User: The target is serine acetyltransferase from Enterobacterales, possibly a single domain of it.

Target sequence: MNRKLNSKFGIDIELGAVIGYGLDIPHHMGIVITKKARIGCNLSLKQNTTVGNKQGLKEDDFIIIGNNVDIGANTCIIGSITIGDNVIIGAMSFVNKSIPANSIYITKKTSEVIPVINHKKWD

Starting minibinder: SLLSLSEIKQRLAEMVSQVEGLSEKEAKKRAKEIKKEARKLIKENGYEPITVGARFDKVDYRMYFLFDFAKDGEPESVVLSADVLSAEAENQ

Modelled complex:
């Protein structure tokens, strides 16, 4: 599929998804939403974010997202799960479990800086 | 006579309420029966069922139901849920 990064809204909302009023997508790039999504009102959805199914489209494979949810950039929400009302999901998250209402989902990340070892020392 | 859309939704809500207070196992068993009854209700009233799904969510101990159906190409989507018995709810 050919996509122009700046020539259109980079949004792939599959036909069949149901989304309430007040959807806010401040950066319209890299958004994917499955037809199995049932989303309430006032969702804020940042760029490079996927709301998708884990596997095929079985009747029980649907995703519920409540009202007033805020999803940070570069986040993947996968599975037959429920995101409650008033949830905030931090950027760069992988969500494959339900989140109760009025929660903040934070993915803690660990980084290391290690020296480059001389790779030319052989023989 | 045929039920209105509002009456269909009310009947679906009554069906879903049947899982209220059941154990997880019994709620899942009842949900299978509810899905079958819901498809029948939808068809009997001139709609085409598209997706009739149900699942238990152990984070909030609720059974969630999705009823997607349509008439003359006009889609309807209904999400309903009910509380299932949990140890916390039982002791609170």
């Amino acid at each position: 599929m050919n996509r122009k990064l700046n020539s259109k809204f980079g949004i792939d909302i599959e036909l069949g998804a149901v989304i309430g009023y007040g959807l806010d997508i401040p950066h319209h790039m890299g958004i994917v939403i499955t037809k199995k999504a049932r989303i309430g009102c006032n969702l804020s959805l940042k760029q490079n974010t996927t709301v998708g199914n884990k596997q095929g489209l079985k009747e029980d494979d649907f995703i519920i997202i409540g009202n007033n949810v805020d999803i940070g950039a570069n986040t993947c929400i996968i599975g037959s799960i429920t995101i409650g009302d008033n949830v905030i999901i931090g950027a760069m998250s992988f969500v494959n479990k339900s989140i109760p209402a009025n929660s903040i989902y934070i993915t803690k990340k660990t980084s290391e800086v290690i020296p480059v070892i001389n790779h030319k020392k052989w023989d | 006579s045929l039920l209105s859309l509002s009456e269909i939704k009310q009947r679906l809500a009554e069906m879903v309420s049947q899982v209220e207070g059941l154990s997880e196992k019994e709620a899942k068993k009842r949900a299978k029966e509810i899905k079958k009854e819901a498809r029948k209700l939808i068809k009997e009233n001139g709609y085409e069922p598209i997706t009739v799904g149900a699942r238990f969510d152990k984070v909030d101990y609720r059974m969630y139901f999705l009823f997607d159906f349509a008439k003359d190409g006009e889609p309807e989507s209904v999400v309903l849920s009910a509380d299932v018995l949990s140890a916390e709810a039982e002791n609170q």

The structures and binding effects discussed here are predictions rather than measurements, and they may be mistaken.

The first trial combines p.Arg39Tyr and p.Gly53Met in the binder. How does it compare with the starting design, our reference?

Reply: It ranks far worse. Binder Arg39, in the second helix, forms a salt bridge with target Glu59, while Gly53, in the first strand, only grazes target Glu59, Asp60 and Phe62. The variant has no reliable predicted pose. Tyrosine gives up the charge and methionine may crowd the target, but their effects cannot be separated.

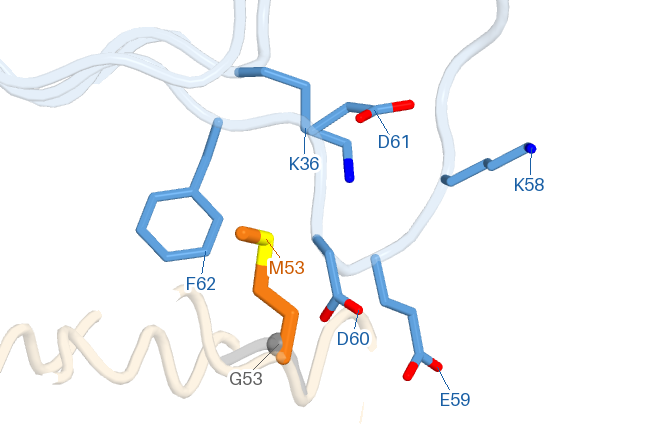
Close-up of p.Gly53Met laid onto the reference pose near target Glu59, Asp60 and Phe62, with the old side chain gray, the new one orange and target residues blue. In every panel, a dashed line is a polar contact in that particular model; the discussion ignores those that don't recur across predictions.

User: What does p.Gly21Lys do?

Reply: It outperforms the reference in silico. Position 21 lies in a binder loop, where neither glycine nor lysine keeps a steady contact with the target, so the contacts do not explain the gain. The design with Lys21 becomes the reference.

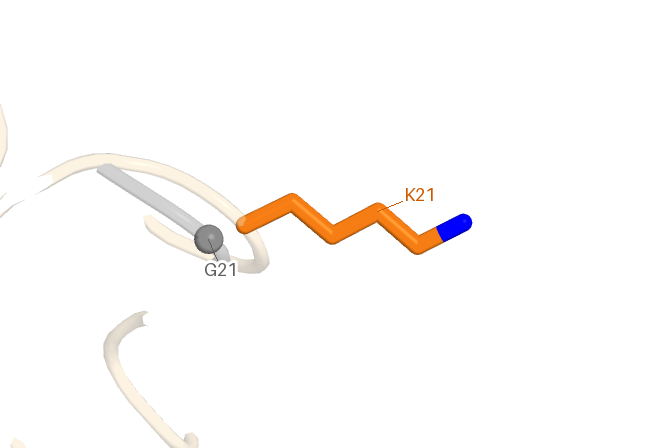
Close-up of p.Gly21Lys, with no target residue near enough to be drawn.

User: How does p.Asp68Leu fare?

Reply: Much worse than the reference in the ranking. Asp68, on the binder's second strand, makes a salt bridge with target Arg38, and with leucine the complex cannot be placed with confidence. Leucine is similar in size but nonpolar, so it probably leaves the arginine's charge without a partner.

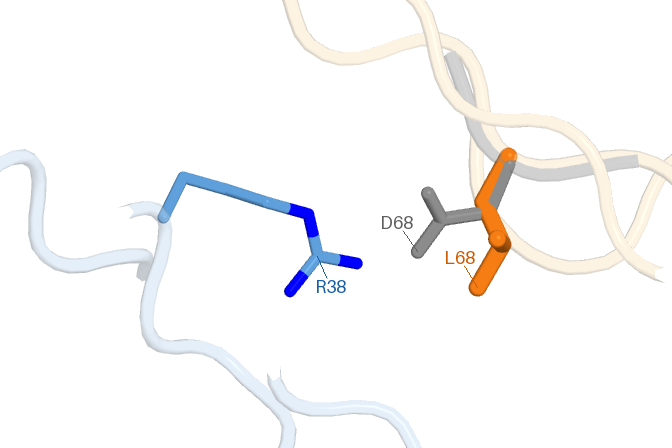
Close-up of p.Asp68Leu overlaid on the reference pose beside target Arg38.

User: And p.Arg55Glu?

Reply: This substitution underperforms in silico by a wide margin. From the first strand, binder Arg55 hydrogen-bonds to the backbone of target Phe62 and Ile81 and to Thr82, and lies against Phe62, Ser80 and Ile81. No dependable pose emerges with glutamate. Arginine has a long reach and donates hydrogen bonds to backbone carbonyls, and a shorter acid presumably cannot replace either property.

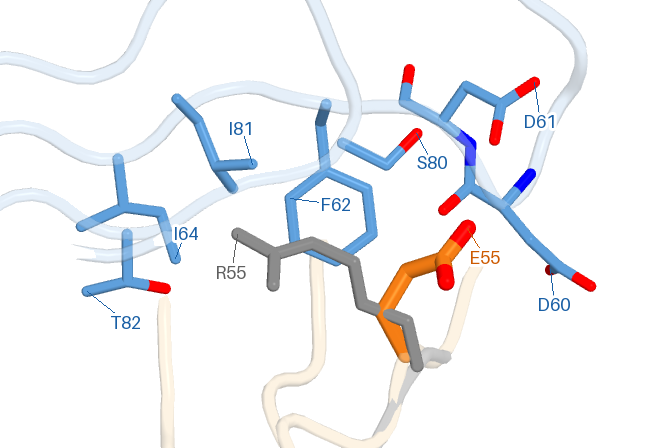
Close-up of p.Arg55Glu on the reference pose, with target Phe62, Ser80, Ile81 and Thr82.

User: What happens with p.Thr51Arg?

Reply: The design ranks far worse. Binder Thr51, also in the first strand, rests against target Glu59. An arginine near that acid might look attractive, yet the variant's placement is uncertain. A plausible reading is that the site has too little room for so long a side chain.

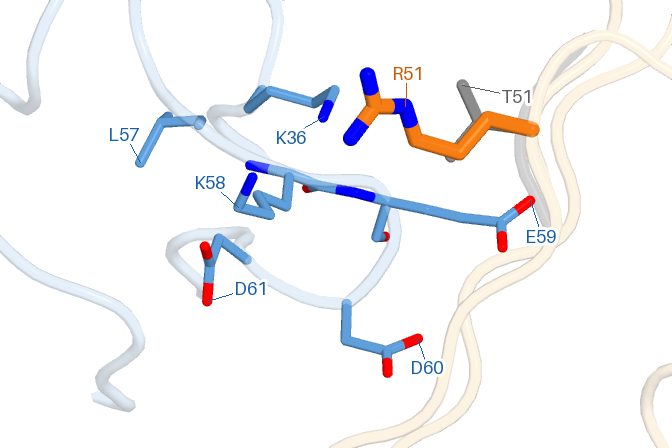
Close-up of p.Thr51Arg overlaid on the reference pose near target Lys36, Glu59 and Asp60.

User: Where does p.Ser77Gln come out?

Reply: Far below the reference in the ranking. Ser77, on the binder's third strand, hydrogen-bonds to target Arg38, whereas the glutamine variant yields no trustworthy pose. Glutamine can form hydrogen bonds too, but its extra length may put the polar group in the wrong place.

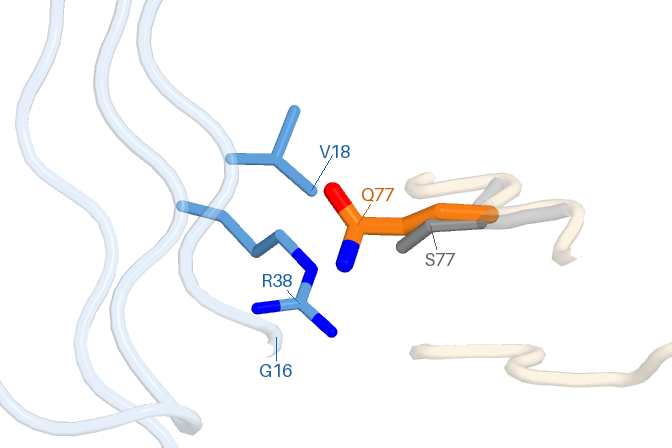
Close-up of p.Ser77Gln on the reference pose, with target Gly16, Val18 and Arg38.

User: What about p.Leu66Arg?

Reply: In silico, it underperforms heavily. Binder Leu66, in the second strand, nestles against target Arg38 and Phe62, and with arginine there the prediction settles on no convincing arrangement. The substitution probably spoils a nonpolar contact while bringing a positive charge close to the target's own arginine.

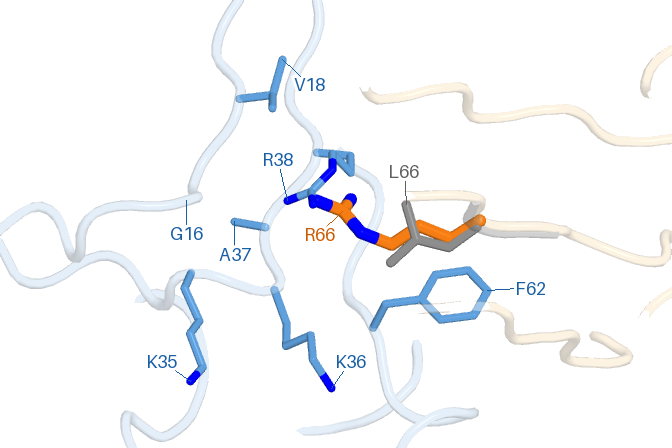
Close-up of p.Leu66Arg laid onto the reference pose near target Lys36, Arg38 and Phe62.

User: How do p.Lys35Arg and p.Arg55Met do together?

Reply: The pair ranks much worse. In the reference, binder Lys35, in the second helix, forms salt bridges with target Glu59 and Asp60, and Arg55 bonds to target Phe62, Ile81 and Thr82. The variant lacks a credible pose. Methionine keeps some of arginine's length but cannot donate its hydrogen bonds, which could account for the drop, though the substitution at 35 may contribute.

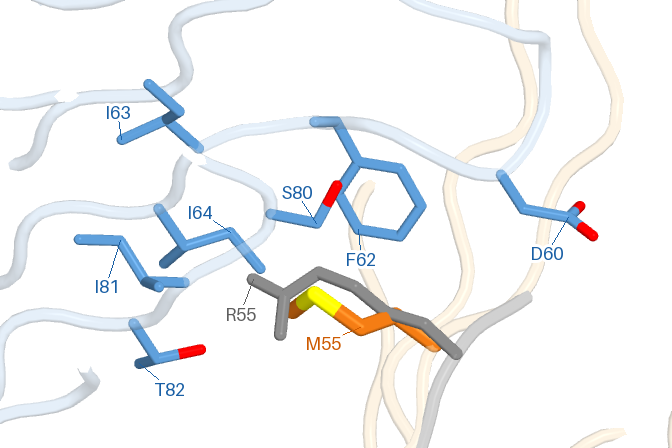
Close-up of p.Arg55Met overlaid on the reference pose, with target Phe62, Ser80, Ile81 and Thr82.

User: What comes of p.Asp68Glu with p.Ser77Asp?

Reply: They underperform sharply in silico. Binder Asp68 and Ser77 both engage target Arg38, by a salt bridge and a hydrogen bond respectively, and their replacements give no secure pose. Acids generally suit arginine, but glutamate may overreach, or the neighboring negative charges may repel each other. Neither substitution can be singled out.

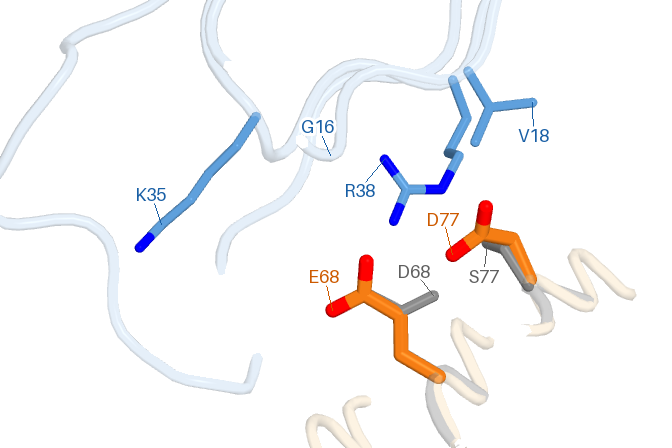
Close-up of p.Asp68Glu and p.Ser77Asp on the reference pose around target Arg38.

User: And p.Gly53Asn with p.Arg55Trp?

Reply: This combination ranks far worse. Binder Gly53 only brushes target Glu59, Asp60 and Phe62, while Arg55 fits against target Phe62, Ser80 and Ile81. With both replaced, the pose is unreliable. A rigid tryptophan is unlikely to reproduce arginine's hydrogen bonds, and asparagine adds bulk close to the target, so either could be responsible.

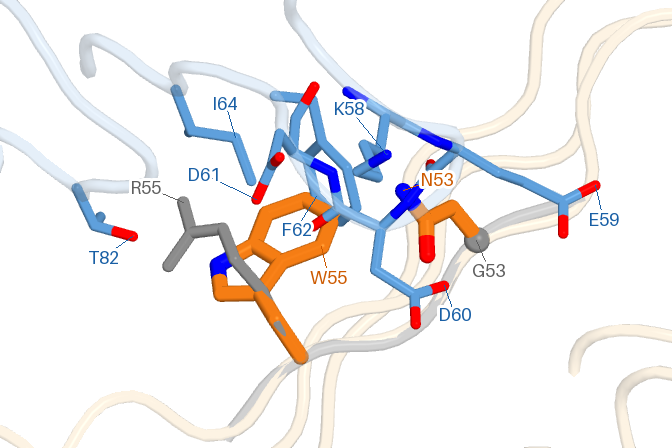
Close-up of p.Gly53Asn and p.Arg55Trp overlaid on the reference pose near target Glu59, Asp60, Phe62 and Thr82.

User: What is the result for p.Gly53Arg plus p.Asp57Tyr?

Reply: They underperform greatly in silico. Binder Asp57, further along the first strand from Gly53, hydrogen-bonds to target Thr82 and Ser98, and the variant has no well-defined pose. Tyrosine may be too large to keep those bonds. Every replacement of Gly53 so far accompanies a large drop, which suggests limited space, but each comes with another substitution.

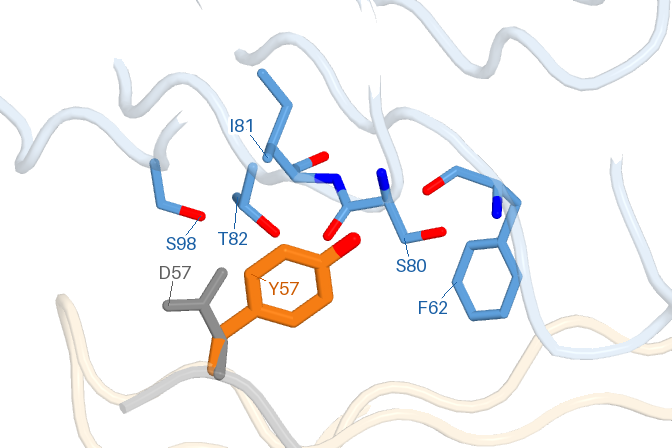
Close-up of p.Asp57Tyr on the reference pose near target Thr82 and Ser98.

User: How does p.Lys35His compare?

Reply: It ranks much worse. Binder Lys35 pairs with target Glu59 and Asp60, while histidine leaves the binder's position in doubt. Being shorter and mostly uncharged at neutral pH, histidine is probably a poor partner for those acids.

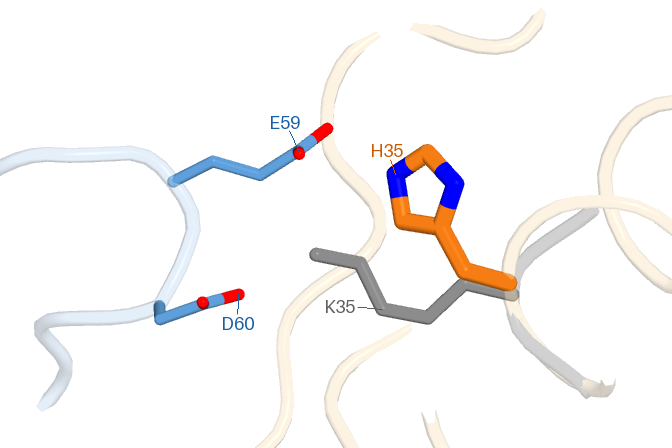
Close-up of p.Lys35His overlaid on the reference pose beside target Glu59 and Asp60.

User: What about p.Lys35Arg together with p.Arg39Lys?

Reply: The swap ranks worse than the reference. Binder Lys39 keeps the salt bridge to target Glu59. Arg35 also lies against Glu59 and pairs with it, but lacks the bridge to target Asp60 that Lys35 makes. Backbone hydrogen bonds from binder Val52 to target Glu59 and from binder Ala54 to target Asp60 disappear too. Conserving charge is apparently not enough to hold this target loop in the same way.

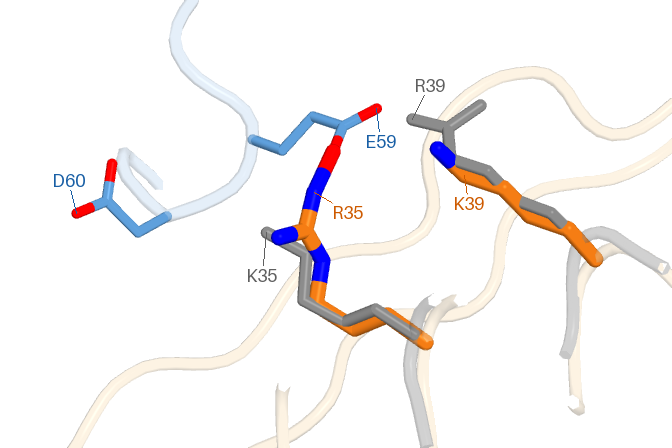
Close-up of p.Lys35Arg and p.Arg39Lys with target Glu59 and Asp60.

User: And p.Arg39Lys alone?

Reply: It ranks about level with the reference, which stays unchanged. Lysine forms a salt bridge with target Glu59 just as arginine does, and losing the backbone bond from binder Val52 to that residue has no evident cost. The comparison points to p.Lys35Arg as the source of the previous drop, at least alongside Lys39, perhaps through the lost contacts with target Asp60.

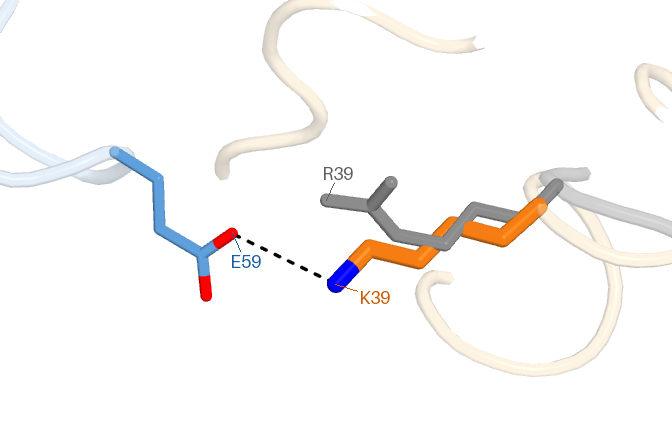
Close-up of p.Arg39Lys beside target Glu59.

User: How does p.Arg55Ser turn out?

Reply: It underperforms severely in silico, and no reliable pose is found. Serine is polar, but probably far too short to reach the target backbone at Phe62 and Ile81 or to cover Ser80 as binder Arg55 does. Together with glutamate, this suggests the site needs both length and hydrogen-bond donors.

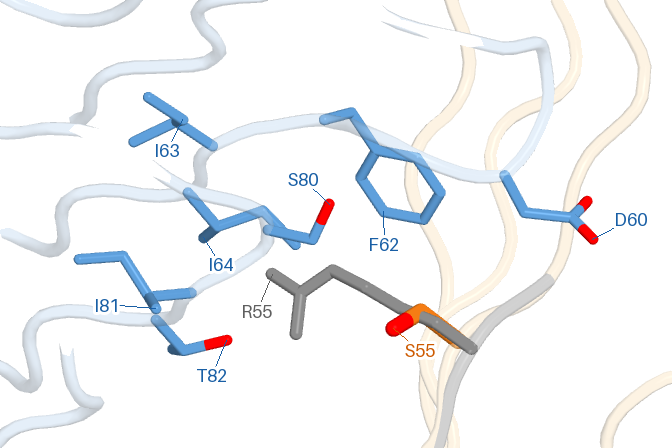
Close-up of p.Arg55Ser on the reference pose, with target Phe62, Ser80, Ile81 and Thr82.

User: What does p.Lys35Glu give?

Reply: A design that ranks far worse, with an uncertain pose. Where binder Lys35 offers a positive charge to target Glu59 and Asp60, glutamate offers a negative one and would be expected to repel them. The histidine and arginine results suggest that reach and shape matter here as well as charge.

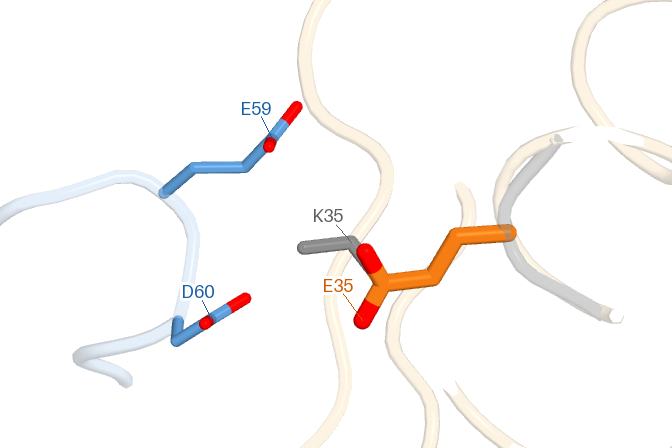
Close-up of p.Lys35Glu overlaid on the reference pose near target Glu59 and Asp60.

User: How do p.Pro49Lys and p.Thr51Ser fare together?

Reply: They outperform the reference in silico. Binder position 49, in a loop, has no lasting target contact as proline or lysine, and Ser51 rests against target Glu59 as threonine does. That glutamate actually loses its salt bridge with binder Lys35 and its backbone bond with binder Val52. The contacts therefore leave the gain unexplained, and neither substitution can take the credit alone. Both join Lys21 in the new reference.

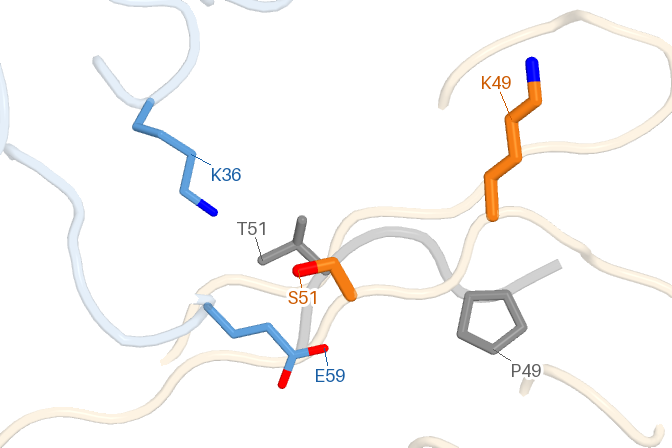
Close-up of p.Pro49Lys and p.Thr51Ser with target Lys36 and Glu59.

User: What about p.Asp60Phe in the binder?

Reply: It ranks better and is carried forward. The binder's Asp60, in a loop, has no steady target contact, whereas phenylalanine settles against target Thr82, Gly84, Ser98, Ile99 and Pro100. The ring probably helps by covering surface the aspartate leaves unused, since proline and flat stretches of backbone make good partners for an aromatic group.

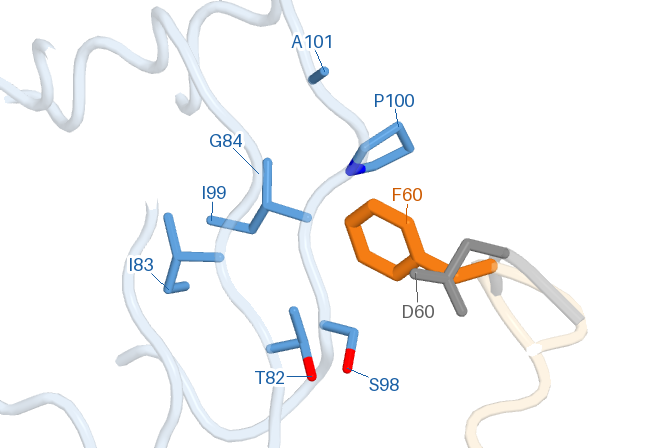
Close-up of p.Asp60Phe with target Thr82, Gly84, Ser98, Ile99 and Pro100.

User: Which design is best overall, and what does this target want from a binder?

Reply: The best carries p.Gly21Lys, p.Pro49Lys, p.Thr51Ser and p.Asp60Phe. It ranks far better than the starting design, and its interface is predicted with confidence.

Final sequence: SLLSLSEIKQRLAEMVSQVEKLSEKEAKKRAKEIKKEARKLIKENGYEKISVGARFDKVFYRMYFLFDFAKDGEPESVVLSADVLSAEAENQ

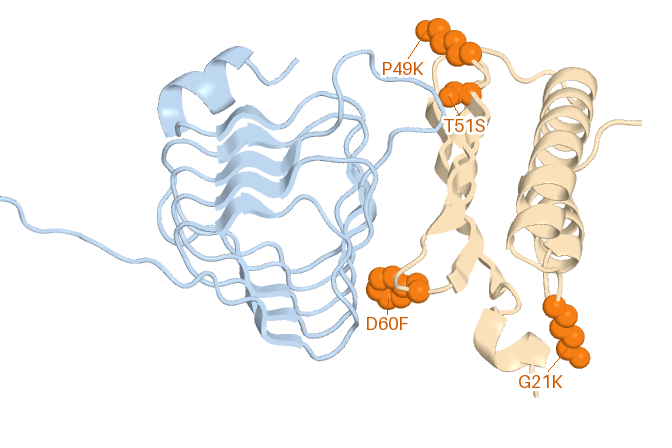
The whole final complex, with the target pale blue, the binder pale orange and side chains that differ from the start as orange spheres.

The predictions favor positive charges facing the target's acidic loop: lysine at binder position 35 for target Asp60, and arginine or lysine at 39 for target Glu59. Nearby, binder Ala54 makes a backbone bond to target Asp60, and a small residue suits binder position 51. Keeping binder Gly53 is prudent, although it is never tested alone.

Binder position 55 favors arginine, which reaches the target backbone at Phe62 and Ile81. Around target Arg38, the preferred binder residues are a short acid at 68, a small hydroxyl at 77 and nonpolar leucine at 66, which also meets target Phe62. An aromatic ring at binder position 60 extends the interface over target Ser98 to Pro100, beside binder Asp57 and Val59. Binder Tyr64, against target Phe62, Ile64 and Thr82, and Val79, against target Arg38, add packing but remain untested.

The predictions disfavor reversing or removing the paired charges, placing long side chains at binder positions 51 or 77, and putting a positive charge at 66. Even substitutions that conserve charge call for caution, because this target appears to need each group at the right distance.